The target was the RNA polymerase sigma-70 factor from Flavobacteriaceae.

Target sequence: MYKGKQHPRSLEGFKSLFDTLYPPLCLFANKYLNDMDTAEDIVQEVFIKVWEQDIQYINFYAAKSFFYKSVRNRCLDYLKSKYHRSVIQSPDIDFEKIVTEEFFLTQLTIIDTYSQLETAIKQLPTKCERIIRLSLNEYTIKEIADELAISKNTVKSQKRIAYEKLRHSLGSLLNIF

Starting minibinder sequence: SLSRAEQILVVAVESGNPKAFRAVVLILYPPKGEDAGDEGERRRVERSEPEFRAIAERLRRAR

In silico complex, binder last:
């Protein structure tokens, strides 16, 4: 995760931003475009621009905000250009909805939740992680026990531990408490 | 007036991503005690989905 000040044009700092933000930004862009290849191209263009212009940020939150807003704006510009030039056929796109700040914040909230969940899962003890990933893919306790060659009681206890840790990790973000 | 957790669940149910909805429901509202097994989890998700879909419909109409 990007933290504190970076050297101007630091390759290490830029790579850290890329590794952290590129995957969730592509998923975010795809919410607008429903076309992952175009989403990747747009996100890549934003990263290239940041590198070429040596854009600096006060902190990670400022960088994240800039990237999400830039990607959103390019996605909207792409959609407007595509449907303005070719033909008025956009039956699957509600432009009144997707241009709103409310839609932007909702998609950002969803992506942040999934990113935090993935981070929290990766931080689980190895047995907890394996169990929770199978459970979230709808494996039963018996199927997990068989797959991992452990007892059903071990699956139950490790699953409870995993859910509690995940709930704690998500609680501050989701305002559950 | 929806909590942030409720807002996320409404959006998840409308997105048509059942794995995402299931994941968030079980993390936030896990069944407890005797209901902590596979059947309890299944019931929790099955009950929650129509509840949040109904909330989504009401919000859409109130707009």
């Amino acid at each position: 995760m990007y933290k504190g000040k970076q050297h101007p044009r630091s390759l290490e700092g830029f790579k850290s931003l890329f590794d952290t933000l590129y995957p969730p930004l592509c998923l975010f862009a795809n919410k607008y475009l429903n076309d992952m290849d175009t989403a990747e191209d747009i996100v890549q263009e934003v990263f290239i621009k940041v590198w070429e212009q040596d854009i600096q940020y006060i902190n990670f939150y400022a960088a994240k905000s800039f990237f999400y807003k830039s990607v959103r704006n390019r996605c909207l510009d792409y959609l407007k250009s595509k449907y303005h030039r070719s033909v008025i056929q956009s039956p699957d796109i509600d432009f009144e909805k997707i241009v709103t700040e409310e839609f932007f914040l909702t998609q950002l909230t969803i992506i942040d939740t999934y990113s935090q969940l993935e981070t929290a899962i990766k931080q689980l003890p190895t047995k907890c992680e394996r169990i929770i990933r199978l459970s979230l893919n709808e494996y039963t306790i018996k199927e997990i026990a068989d797959e991992l060659a452990i007892s059903k009681n071990t699956v139950k206890s490790q699953k409870r531990i995993a859910y509690e840790k995940l709930r704690h990790s998500l609680g501050s973000l989701l305002n559950i408490f | 007036s929806l909590s942030r957790a409720e807002q996320i669940l409404v959006v998840a149910v409308e997105s048509g991503n059942p794995k995402a909805f299931r994941a968030v429901v079980l993390i936030l509202y896990p069944p407890k005690g005797e209901d902590a097994g596979d059947e309890g989890e299944r019931r929790r998700v099955e009950r929650s989905e129509p509840e949040f879909r109904a909330i989504a419909e009401r919000l859409r109409r109130a707009r």

All structures and binding effects described here were computed, and it would take experiments to confirm them.

The first mutant carried S15G in binder helix 1, where Ser15 had no steady contact with the target. It was classified as neutral for predicted affinity, so the starting design remained the parent, the best design so far. Gly15 made no steady contact either, although a few contacts shifted elsewhere.

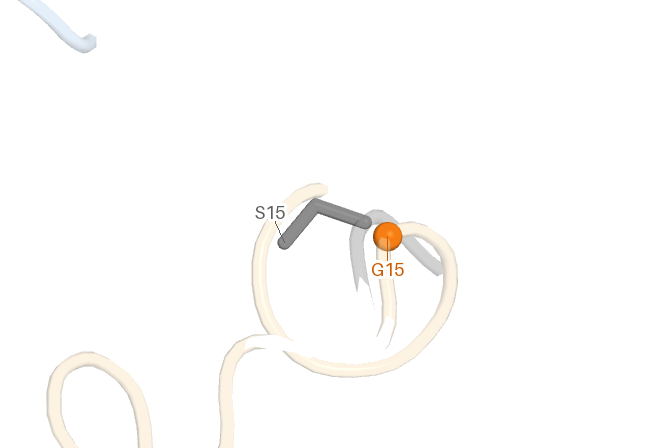
S15G, with the old side chain in gray and the new residue in orange; target residues, blue in close-ups, are too distant to be drawn here. Dashes in these pictures mark polar contacts in a single prediction; the text goes by what most predictions agree on, which may be fewer bonds.

The replacement A5W enlarged a helix 1 alanine that grazed the target's Leu174 and Ile176. In predicted binding, the mutant matched the parent and was set aside. Trp5 rested against the target's Thr113 and Leu170, but binder Val11 and Ile27 lost touch with Thr106 and Leu170, respectively. The gains and losses may have cancelled.

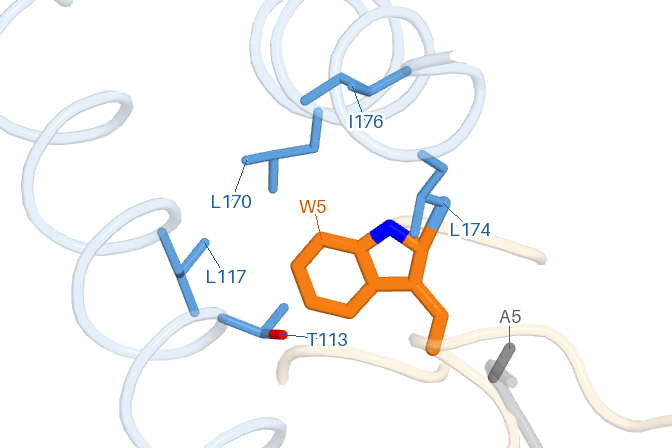
A5W beside target Thr113, Leu170, Leu174 and Ile176.

In helix 3, E41N replaced a glutamate that formed a salt bridge with the target's Lys159. This mutant was predicted to bind far more loosely than the parent. It could not be placed reliably on the target, so lost charge pairing was only a possible explanation.

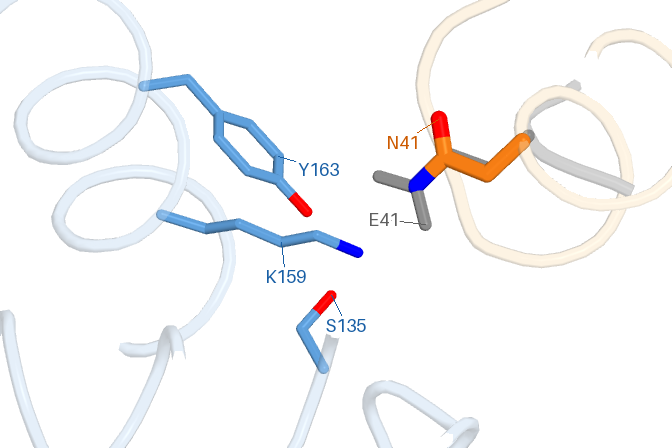
E41N near target Ser135, Lys159 and Tyr163.

I27F and D38F came together. Ile27, in helix 2, lay against the target's Leu117, Tyr163, Leu166, Arg167 and Leu170, while Asp38, in helix 3, touched target Thr140 and Ile141 and hydrogen-bonded to the latter's backbone. Introduced into the binder, the pair severely compromised predicted affinity. No dependable complex emerged. Crowding at position 27 or a lost hydrogen bond at 38 could have contributed.

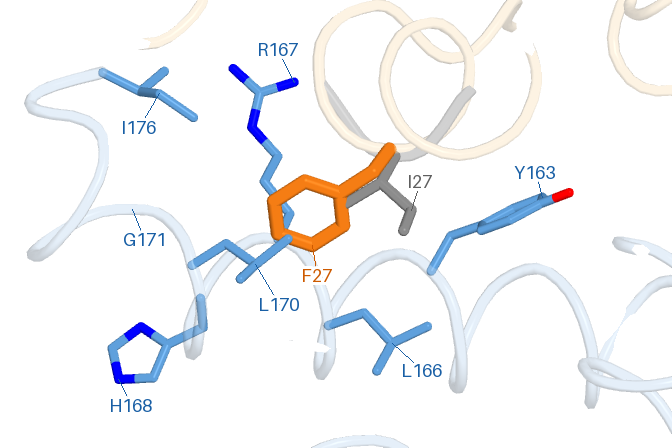
I27F laid onto the parent's pose, near target Tyr163, Leu166, Arg167 and Leu170.

N17E changed a binder loop residue that only brushed the target's Tyr114. With this replacement, the binder was predicted to hold the target more tightly, and it became the parent. Glu17 formed a salt bridge with target Lys31, leaned on Ile110 and hydrogen-bonded to Tyr114. Its extra length and negative charge probably brought these partners within reach.

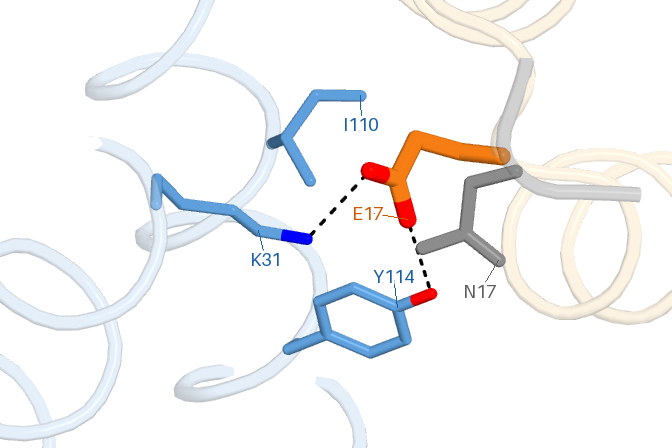
N17E with target Lys31, Ile110 and Tyr114, the old binder laid onto the new pose.

L26A shortened a helix 2 leucine that sat against the target's Tyr163. The prediction classed it as strongly affinity-reducing. The mutant's position on the target was uncertain, but a lone methyl group presumably covered too little of the aromatic ring.

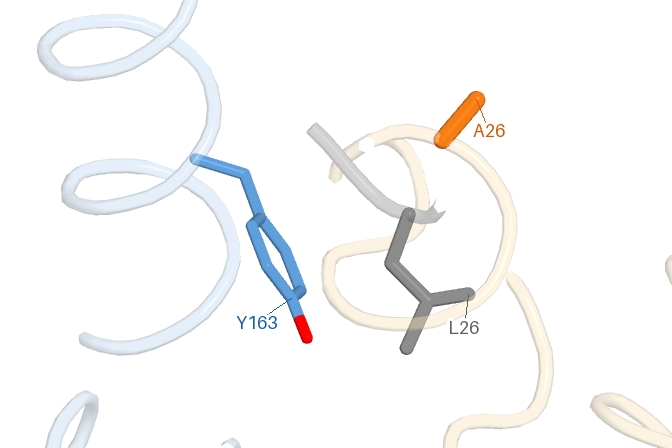
L26A laid onto the parent's pose, beside target Tyr163.

L26M exchanged the same leucine, next to target Tyr163, for a flexible, unbranched side chain. It underperformed the parent in computed binding. Met26 still reached Tyr163, but binder Glu41 lost a hydrogen bond to that tyrosine, and Val11 and Arg22 lost contact with target Thr106 and Glu138, respectively. Leucine's shape may have seated the whole binder better.

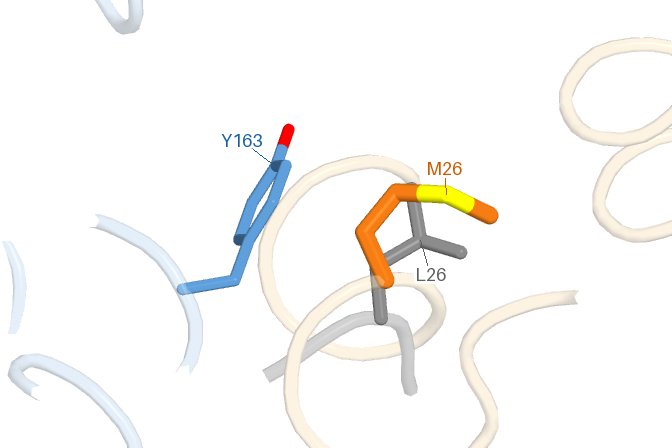
L26M beside target Tyr163.

The next mutant combined A23L and E41Y. Ala23, in helix 2, lightly touched the target's Leu117 and Leu136, while Glu41 paired with target Lys159 and hydrogen-bonded to Tyr163. Binding was expected to be much looser than the parent's. Without a trustworthy structure, possible crowding by either larger side chain could not be separated from the loss of charge.

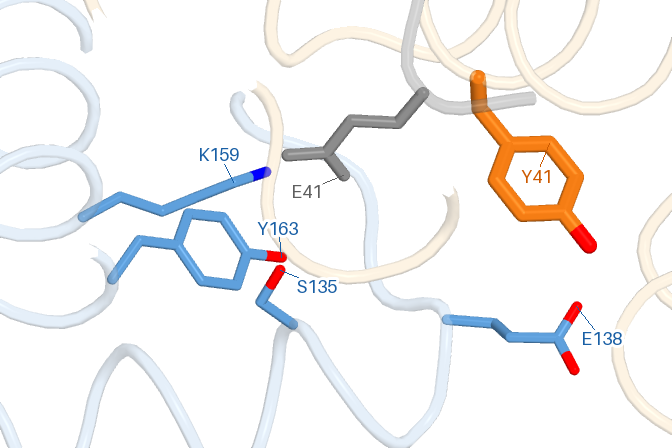
E41Y laid onto the parent's pose, near target Ser135, Glu138, Lys159 and Tyr163.

L26D put an acid in place of the leucine that met target Tyr163. Once introduced, it sharply lowered predicted affinity. The modelling settled on no clear arrangement, but a short, charged side chain was probably a poor substitute for nonpolar contact with the ring.

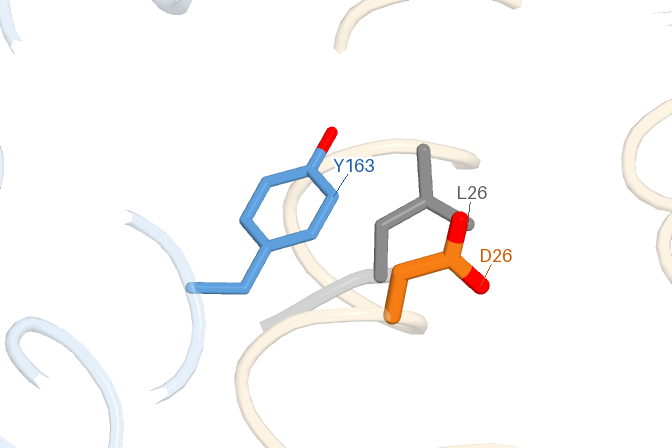
L26D beside target Tyr163.

I8R and E41K placed positive charges in helices 1 and 3, where Ile8 had touched target Leu174 and Glu41 had engaged Lys159 and Tyr163. With both, the binder was predicted to bind far less tightly. Its placement was unresolved. A charge in a nonpolar patch and repulsion from Lys159 were both plausible causes.

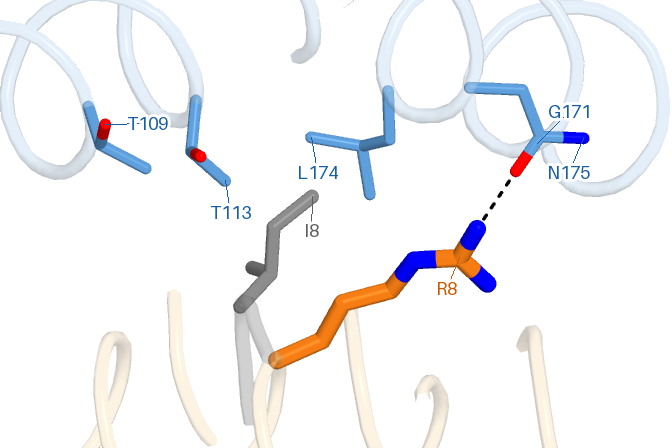
I8R near target Thr109, Thr113 and Leu174.

A20L extended a helix 2 alanine that rested on the target's Tyr114. The mutant was classified as strongly enhancing predicted affinity and became the parent, retaining N17E. Leu20 spanned Ile110, Thr113 and Tyr114 on one face of a target helix. It probably filled space that alanine had left empty, outweighing the loss of binder Glu41's hydrogen bond to target Tyr163.

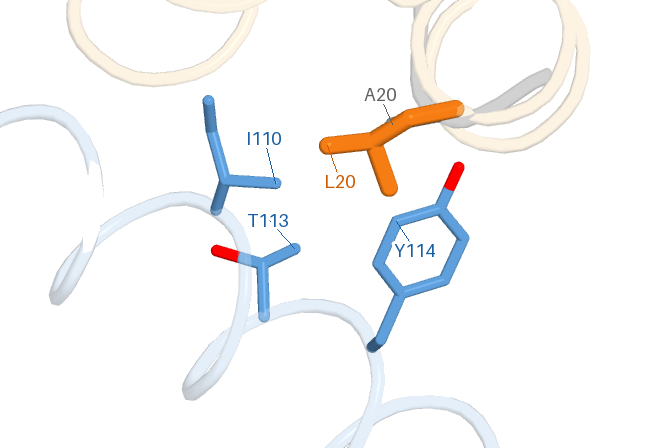
A20L with target Ile110, Thr113 and Tyr114.

L20V and L26I replaced two binder leucines, the first against target Ile110, Thr113 and Tyr114, the second against Tyr163. The pair fell short of the parent in predicted binding. Both new residues kept the same partners, so the contacts did not explain the decline. Branching near the backbone, which helices tend to disfavor, may have played a part.

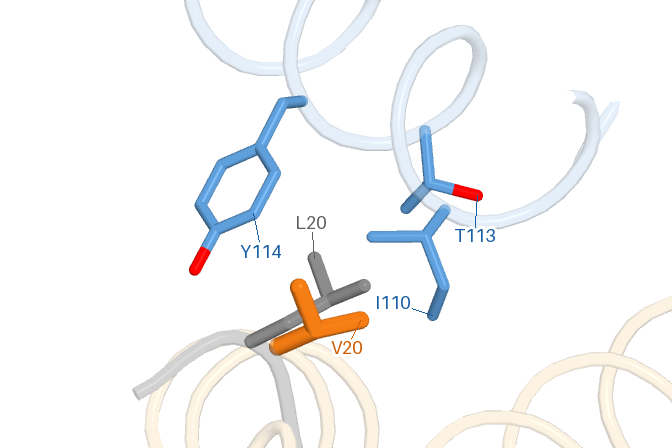
L20V with target Ile110, Thr113 and Tyr114.

S15G was then tried in the current parent, where Ser15 skimmed the target's Thr106 and Ile110. Its computed binding was about indistinguishable from the parent's, and it was not kept. Gly15 only grazed Ile110, suggesting that the serine side chain had contributed little.

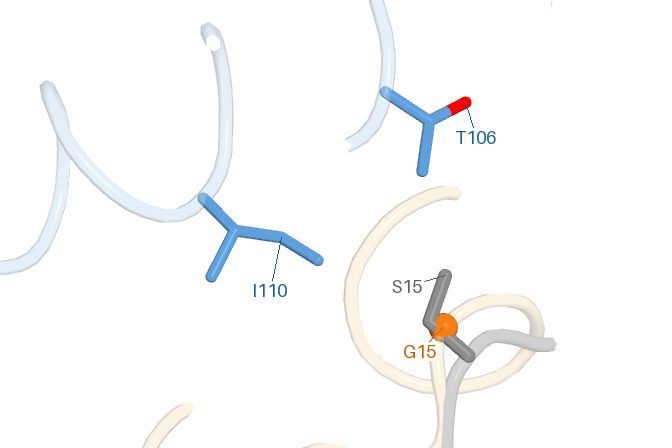
S15G near target Thr106 and Ile110.

I8M replaced the helix 1 isoleucine that contacted target Leu174. Introduced into the binder, it compromised predicted affinity. Met8 lay against target Thr109 and Thr113 instead, and these more polar partners may have been a poor exchange for the leucine.

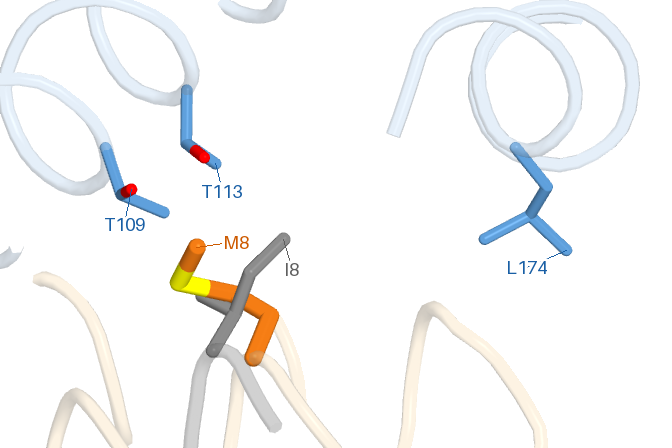
I8M with target Thr109, Thr113 and Leu174.

E41V put a small nonpolar residue in place of the glutamate paired with target Lys159. With it, the modelled binder appeared to bind about as tightly, and the parent was retained. Val41 scarcely reached Lys159, so the salt bridge seemed dispensable here. The contacts did not explain the contrast with E41N, although the parent now had Glu17 and Leu20, which may have made it more tolerant.

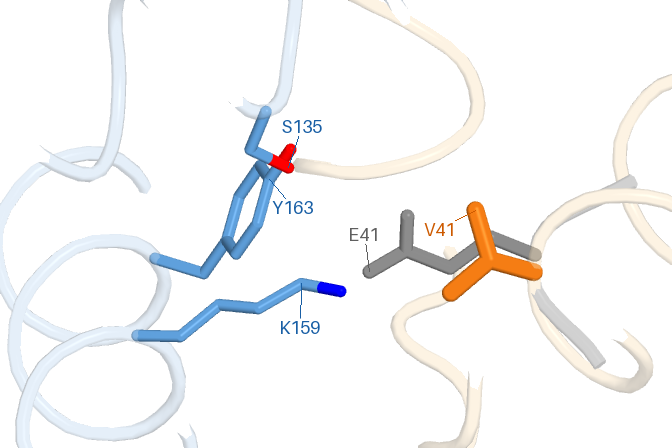
E41V near target Ser135, Lys159 and Tyr163.

S15A was combined with K19F. Ser15 had brushed target Thr106 and Ile110, and Lys19, in helix 2, had made only glancing contact with Tyr114 and Asn137. The prediction classed this mutant as affinity-enhancing, and both replacements were carried forward. Ala15 stayed peripheral, whereas Phe19 settled against target Tyr114, Leu136 and Asn137. The added aromatic packing offered a plausible reason, but neither replacement was tested alone.

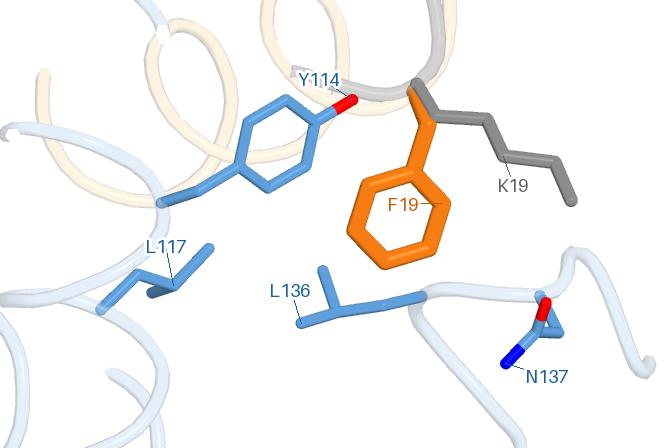
K19F with target Tyr114, Leu117, Leu136 and Asn137.

I8F and E41K altered an isoleucine that now lay against target Leu173 and the glutamate paired with Lys159. In predicted binding, the mutant fell far below the parent. Phe8 met target Thr109, Ile110 and Thr113, while binder Val11 lost Thr106 and Thr109. Lys41 sat against target Lys159, which gained a salt bridge to binder Asp38. Displacement by the ring, neighboring positive charges, or both may have been responsible.

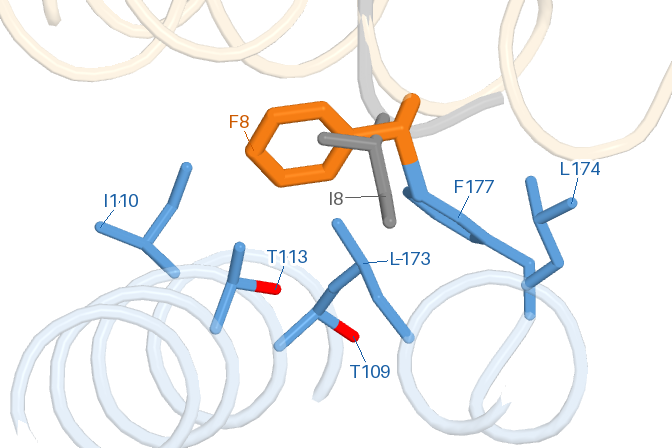
I8F near target Thr109, Ile110, Thr113 and Leu173.

The best design overall carried S15A, N17E, K19F and A20L. It was predicted to bind far better than the starting design, and its interface was modelled with confidence.

Final sequence: SLSRAEQILVVAVEAGEPFLFRAVVLILYPPKGEDAGDEGERRRVERSEPEFRAIAERLRRAR

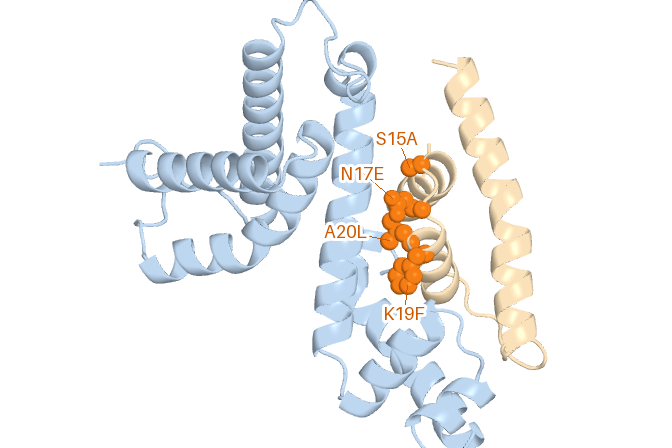
The final complex, with the target in pale blue, the binder in pale orange and side chains that differ from the start as orange spheres.

Taken together, the predictions favored a binder that covered the target helix bearing Ile110, Thr113 and Tyr114. Leucine at binder position 20 gave the largest gain, and glutamate at 17 added packing and a hydrogen bond to Tyr114. Phenylalanine at 19, favored together with alanine at 15, extended the covered surface toward target Leu136 and Asn137.

Elsewhere, they favored leucine at binder position 26 against target Tyr163, and isoleucine at 8 near Leu173 and Leu174. The modelled interface also rested on nonpolar Val11 against target Thr106, Thr109 and Ile110, and on Ile27 and Leu28 around target Arg167. Binder Arg22 and Asp38 supplied hydrogen bonds to the target's backbone. None of these supporting residues was varied alone.

The predictions argued against alanine, aspartate or methionine at 26, methionine at 8, and the combination of valine at 20 with isoleucine at 26. Phenylalanines at both 27 and 38 also fared badly, as did every double mutant with lysine or tyrosine at 41. At that position, opposite target Lys159, glutamate remained a sound choice: asparagine was strongly disfavored in the starting design, while valine was tolerated in a parent carrying Glu17 and Leu20.